Researcher: The target is a phage major tail protein of the TP901-1 family, from Bacillaceae, possibly just one domain of it. The site consists mostly of strands and loops, and the binder is a 63-residue, two-helix miniprotein.

Target sequence: MIEYKGEEILFVVAIPGETSGETLHRPFNQTAGSTNISADSIDLDTKDKSGSDYAKITEEVSLEGVISEGDPFITYIKKAIRAKEFVKIYEVDTRTKKAEWGMYMISSFERSFGTSDFATYSLSGTLNGEVTEETLTTIPEGAQ

Starting binder: SSLLRILIALIEESMRELDEQMAKVREERENSGDTEEYDRALRRLEKAQRFNQNALRNLQRGQ

Predicted complex (target, then binder):
């Protein structure tokens, strides 16, 4: 198994344009990040069978990082939460150049203000639906 | 790929923004009687910048 350092997984948010269809991609400027995959269980208690099975699968992301005043990331995340919209987040393994992306419900977004224009954030999100895998080394088909 | 080029450009932009933030914090620190909060801010900004530097290095390796 290849040993990973935490600094090798990059998270990026896709911010949709208001009027054009263009998407603004922003790195989270993270200082920490983690993901978790867990499952609830269903009890299988019948006369012939006993045990557990998979019920709800939960995939979560937790990020901490730095933000500056005026960062479009702040405005977008607040808007998405208030509008109950999902946020597209990429998890990029920069060593293997493989990415996963999915739509996340942002369950919390906290900011801590200290000095000057500087602030920190803490963000948690829960995956809605499934992830899509992508390898960054692939040349788009139309570019032959 | 086009996504790879986009990611590299995005990281480079973030690194420039973080450099500007660190410069501002250092300037304000010089004018402050209590530097502890500024030192904490600089450590967090530097950590984010190291993260960006490592990500950029990994993505730019020809693999």
């Amino acid at each position: 198994m290849i040993e990973y350092k935490g600094e090798e997984i990059l998270f990026v948010v896709a911010i949709p344009g208001e009027t054009s269809g263009e998407t603004l991609h922003r790195p989270f400027n993270q200082t920490a990040g983690s993901t978790n995959i867990s499952a609830d269980s269903i009890d299988l208690d019948t006369k012939d069978k006993s045990g557990s099975d998979y019920a709800k699968i939960t995939e979560e992301v937790s990020l901490e990082g730095v933000i500056s005043e005026g960062d479009p990331f702040i405005t977008y995340i607040k808007k998405a939460i208030r509008a109950k919209e999902f946020v597209k987040i990429y998890e990029v393994d920069t060593r293997t150049k493989k990415a996963e992306w999915g739509m996340y419900m942002i369950s919390s977004f906290e900011r801590s203000f200290g000095t000057s224009d500087f602030a920190t954030y803490s963000l948690s999100g829960t995956l809605n639906g499934e992830v899509t895998e992508e390898t960054l080394t692939t040349i788009p088909e139309g570019a032959q | 790929s086009s996504l790879l080029r986009i990611l590299i450009a995005l990281i480079e932009e973030s690194m420039r923004e973080l450099d500007e933030q660190m410069a501002k914090v250092r300037e304000e620190r010089e004018n402050s009687g209590d530097t502890e909060e500024y030192d904490r801010a600089l450590r967090r900004l530097e950590k984010a910048q190291r993260f960006n530097q490592n990500a950029l290095r990994n993505l730019q390796r020809g693999q």

Modeller: Every structure and binding effect discussed here is a computed prediction, not a measurement. Each candidate is compared with the parent, the best design so far.

Researcher: What does E28Q do, in the binder's first helix?

Modeller: Glu28 packs against and hydrogen-bonds to the target's Ser116. Predicted affinity is about unchanged, so the parent stays. Gln28 only grazes the target's Ser116 and Asp117, and binder Lys24 loses its salt bridge to Asp117. Those polar contacts seem dispensable here.

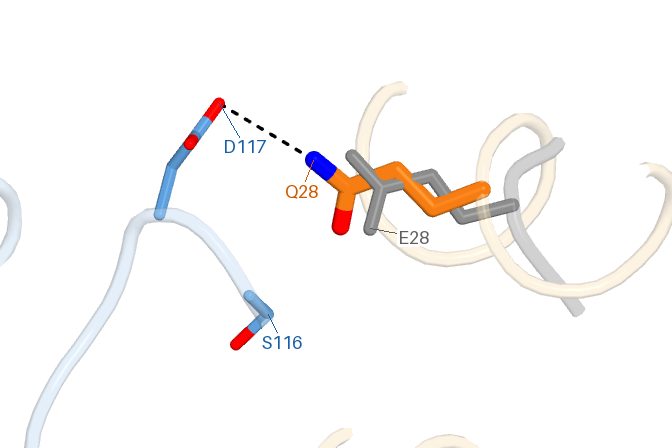
E28Q near target Ser116 and Asp117, with the old side chain gray, the new one orange and target residues blue. Each close-up shows one of several predicted models, with close polar atoms joined by dashes; the text goes by what most predictions agree on, which may be fewer bonds.

Researcher: And I11V, in the same helix?

Modeller: Ile11 rests on the target's Leu10. Predicted affinity increases, and this becomes the parent. Val11 keeps that contact, while a backbone hydrogen bond to target Lys97 passes from binder Leu59 to Asn58. The smaller hydrophobic side chain may seat more easily.

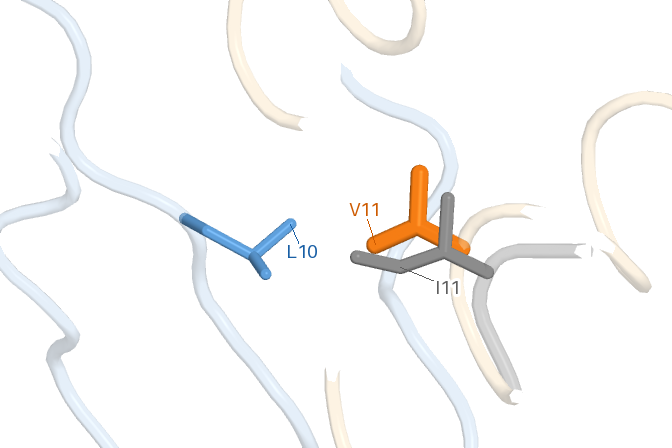
I11V beside target Leu10.

Researcher: What about L10G, K24R and G62P together?

Modeller: In the first helix, binder Leu10 packs against target His25 and Pro27, and Lys24 pairs with target Asp117. Gly62, in the tail, has no steady contact. The candidate ranks higher, and all three mutations carry forward. Gly10 and Arg24 only brush those partners, and Pro62 stays free. Binder Leu3 gains contact with target Tyr90 and Glu134, and binder Ile6 with His25, though other packing is lost. The helix may settle differently, but no single mutation can be credited.

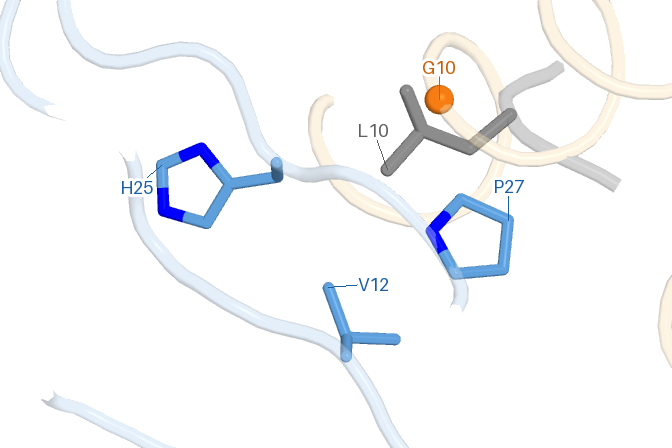
L10G with target Val12, His25 and Pro27.

Researcher: How does A55Y fare, in the second helix?

Modeller: Ala55 sits against the target's Leu10. Predicted affinity is far lower, and no reliable pose emerges. There is probably no room for an aromatic ring.

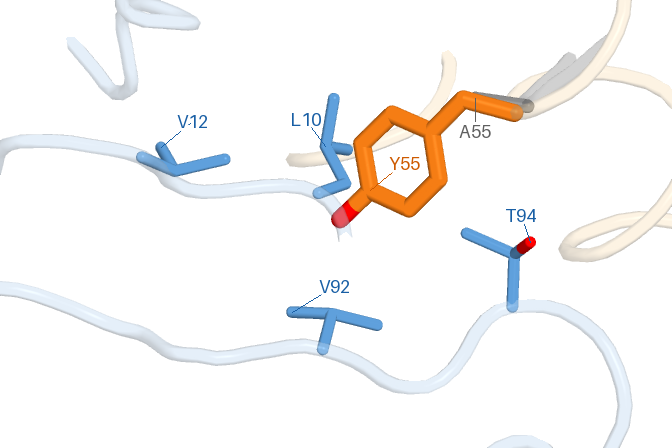
A55Y overlaid on the parent's pose, with target Leu10, Val12, Val92 and Thr94.

Researcher: And its neighbor, with N54T?

Modeller: Asn54 lies against the target's Glu8. The candidate ranks about level and is not kept. Thr54 touches both Glu7 and Glu8 on the target, while binder Phe51 trades some contacts for others. Either small polar residue seems adequate.

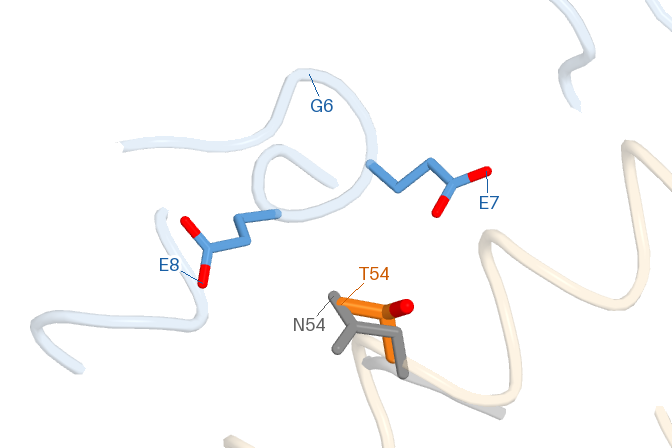
N54T with target Gly6, Glu7 and Glu8.

Researcher: What happens with A55G?

Modeller: This removes the methyl group resting on target Leu10. The calculation strongly disfavors it. Gly55 only skims target Thr94, and the pose shifts. Glycine likely leaves a gap and loosens the helix. Taken with the tyrosine result, that suggests a space sized for alanine.

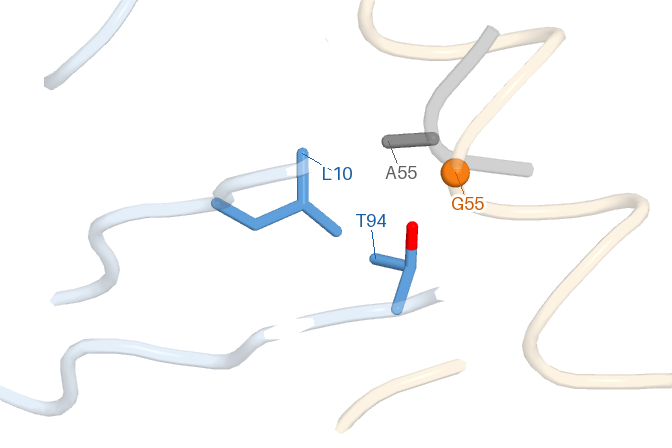
A55G with target Leu10 and Thr94.

Researcher: What of L3I, N54P and R61S?

Modeller: Leu3, early in the first helix, packs against target Tyr90, Glu134 and Leu136. Asn54 touches target Glu8, and the tail's Arg61 makes a backbone hydrogen bond to target Lys97. Predicted affinity decreases. Ile3 exchanges Glu134 for target His25, Pro54 hardly reaches target Glu7, and Ser61 keeps the bond. Proline may distort the second helix, though its effect is not isolated.

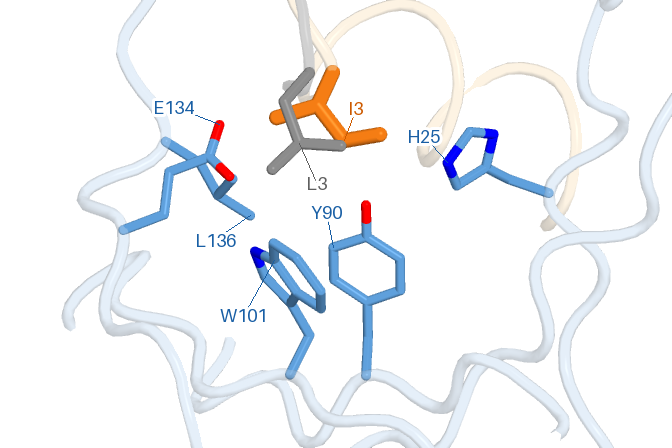
L3I with target His25, Tyr90, Trp101, Glu134 and Leu136.

Researcher: And R24Q alone?

Modeller: Arg24 makes only glancing contact with target Asp117. The candidate is predicted to bind far more weakly. Gln24 has no steady partner, and contacts rearrange along the first helix. So faint a contact hardly explains the drop, but a positive charge near that aspartate may matter.

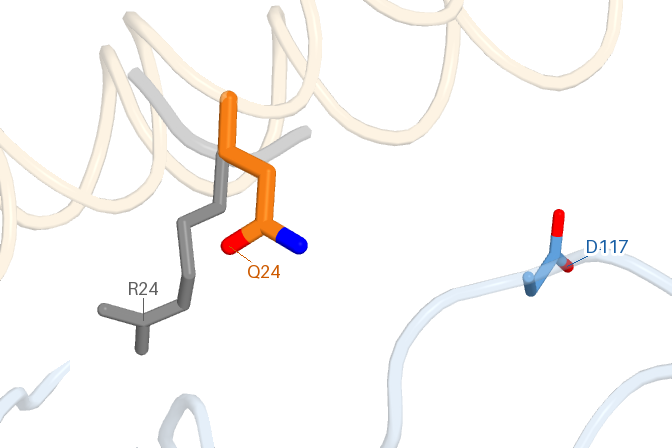
R24Q near target Asp117.

Researcher: What does L7Q do?

Modeller: Leu7, in the first helix, nestles against target Val12, His25 and Leu136. This candidate ranks far lower, with no dependable pose. A polar amide probably suits this largely hydrophobic patch poorly.

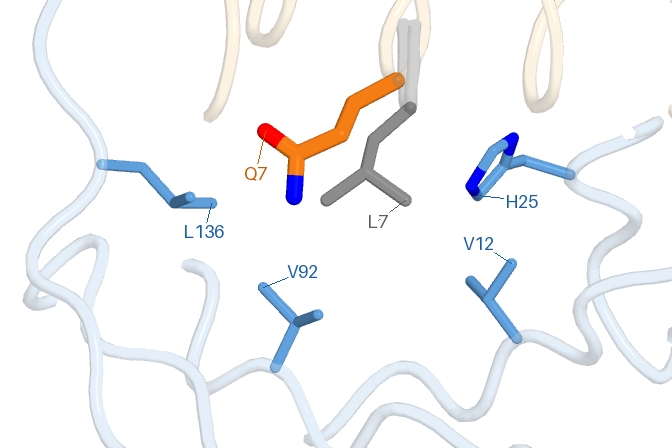
L7Q overlaid on the parent's pose, with target Val12, His25, Val92 and Leu136.

Researcher: How about L3Y, L7M and A48L?

Modeller: Leu3 and Leu7 cover neighboring patches that share target Leu136, and Ala48, in the second helix, lies against target Asn29. Predicted affinity decreases sharply, and the binder cannot be placed with confidence. Larger or longer side chains may crowd the interface, but the blame cannot be divided.

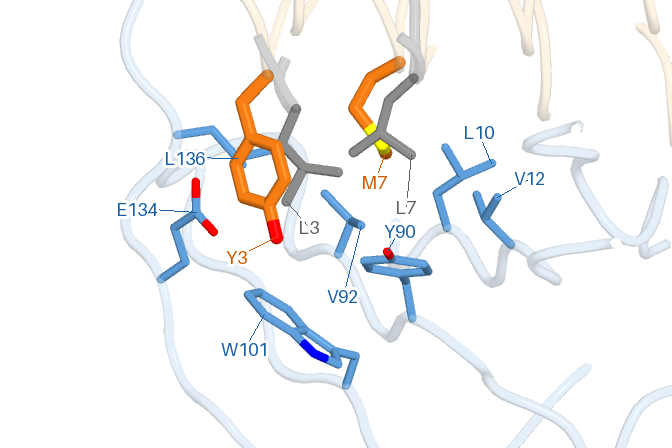
L7M and L3Y overlaid on the parent's pose, with target Leu10, Val12, Tyr90, Val92, Trp101, Glu134 and Leu136.

Researcher: And R61Q, in the tail?

Modeller: Arg61 holds target Lys97 through a backbone hydrogen bond. Predicted affinity is essentially the same, so the parent stands. Gln61 keeps the bond, as serine does, suggesting that the side chain matters little to it.

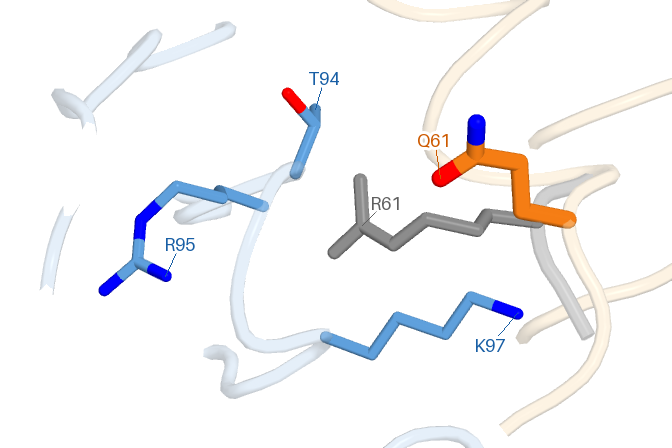
R61Q with target Thr94, Arg95 and Lys97.

Researcher: What comes of S14Y?

Modeller: Ser14, midway along the first helix, touches target Pro27 and hydrogen-bonds to Asn29. The mutation is heavily disfavored by the calculation. Tyr14 packs against target Arg26 and Pro27 and bonds to the backbone of Val66, but binder Tyr38, Lys47 and Ala48 lose contacts. The ring may gain its own contacts by displacing the second helix.

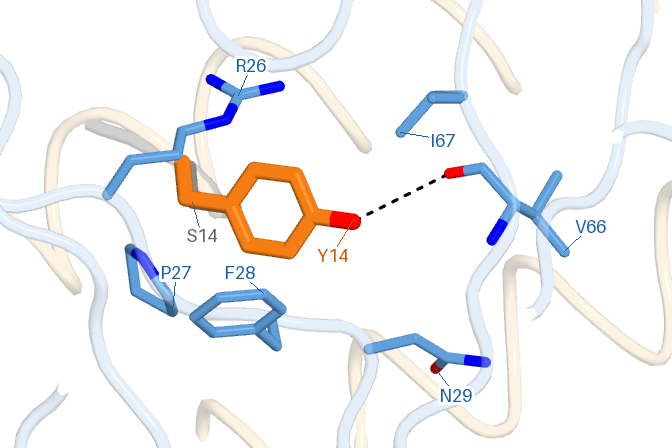
S14Y with target Arg26, Pro27, Phe28, Asn29, Val66 and Ile67.

Researcher: What about E28L, F51I and R61A?

Modeller: Glu28 bonds to target Ser116, near the like-charged Asp117. Phe51, in the second helix, spreads over target Glu8, Ile9, Leu10 and Gln30, and Arg61 has its bond to Lys97. Predicted affinity is much lower, and no trustworthy pose remains. Since positions 28 and 61 tolerate glutamine, I suspect the lost ring, though F51I is not tested alone.

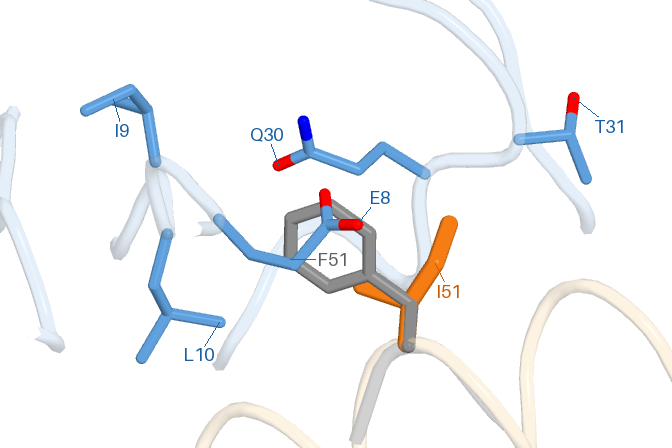
F51I overlaid on the parent's pose, with target Glu8, Ile9, Leu10, Gln30 and Thr31.

Researcher: And L7R, A48Y and Q63H?

Modeller: Leu7 sits on the patch around target Val12, Ala48 meets target Asn29, and the terminal Gln63 grazes target Thr137. The candidate is predicted to bind much more weakly, and its placement is uncertain. A buried charge at 7 or a bulky ring at 48 could each be responsible.

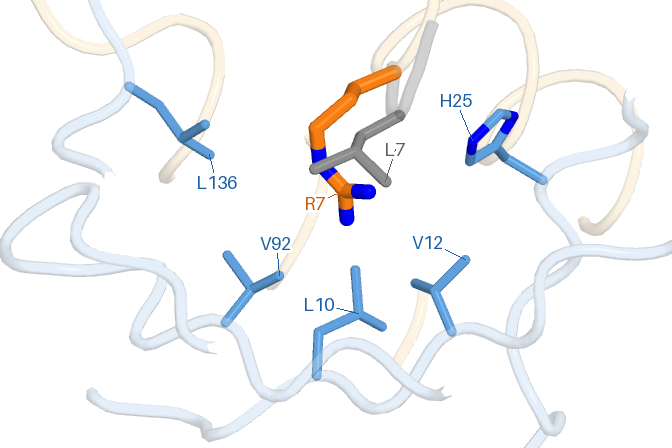
L7R overlaid on the parent's pose, with target Leu10, Val12, His25, Val92 and Leu136.

Researcher: How does E13N compare?

Modeller: Glu13, in the first helix, just reaches target Arg26. Predicted affinity is higher, making this the parent. Asn13 has no steady contact. Binder Ser1 gains a hydrogen bond to target Glu134, and Val11 and Phe51 gain packing, but Ser14 loses its bond to target Asn29 and Glu17 its salt bridge to Arg26. These exchanges do not clearly explain the gain.

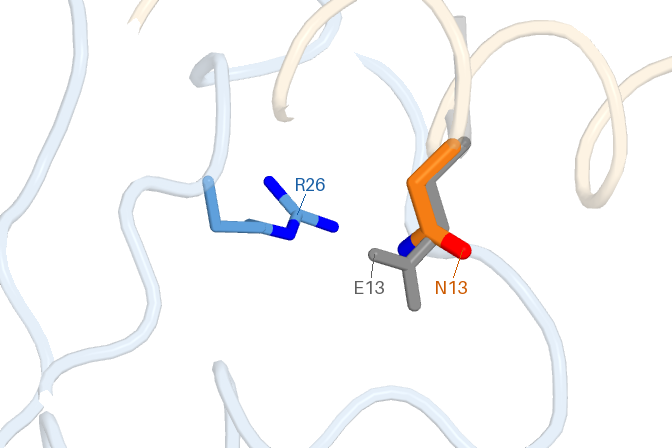
E13N near target Arg26.

Researcher: And L45I, in the second helix?

Modeller: Leu45 packs against target Val66 and Phe118. The ranking hardly moves, and the parent is retained. Ile45 keeps only Phe118, so hydrophobic cover of that ring may be enough.

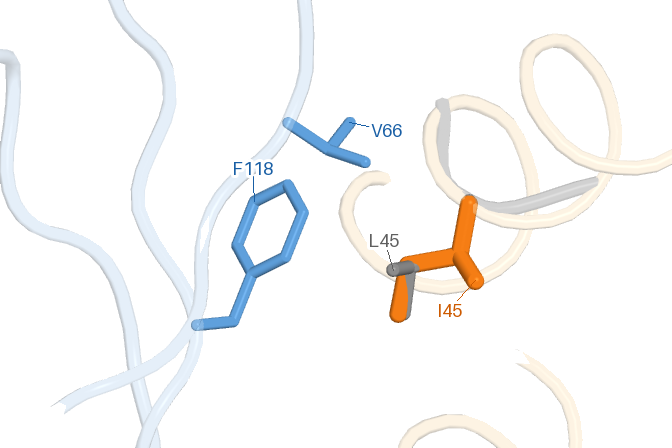
L45I with target Val66 and Phe118.

Researcher: Which design is best overall?

Modeller: The one carrying L10G, I11V, E13N, K24R and G62P. It ranks far higher than the start, with a confidently predicted interface.

Final binder: SSLLRILIAGVENSMRELDEQMARVREERENSGDTEEYDRALRRLEKAQRFNQNALRNLQRPQ

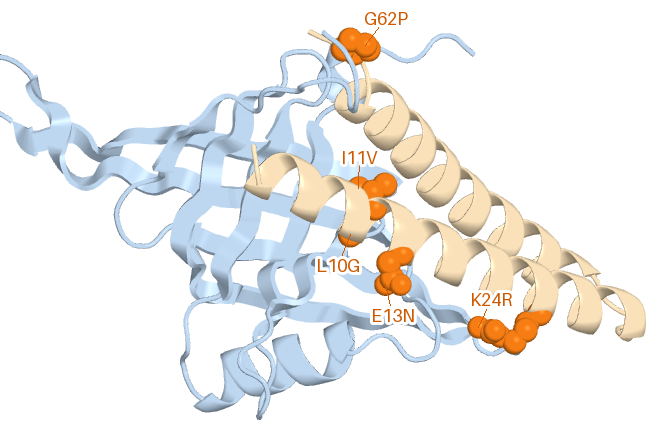
The final complex, with the target pale blue, the binder pale orange and side chains that differ from the start as orange spheres.

Researcher: What does this target want from a binder?

Modeller: The predictions favor closely fitted hydrophobic packing. In the final model, binder Leu3 and Leu4 cover the region around target Leu136, and Leu7 meets Val12. Binder Val11, Phe51 and Ala55 surround target Leu10, while Leu45 or an isoleucine covers Phe118. Binder Asn52 and Asn58 supply hydrogen bonds to target Asn29 and Thr94.

The calculation prefers leucine at binder position 7, valine over isoleucine at 11, a small residue at 14, asparagine over glutamate at 13, arginine over glutamine at 24, and alanine at 55. Less certainly, it favors a small residue at 48 and an aromatic one at 51. Positions 28, 54 and 61 accept some polar replacements. The changes to avoid are polar side chains at 7, bulk at 14 or 55, glycine at 55, and probably proline within the second helix.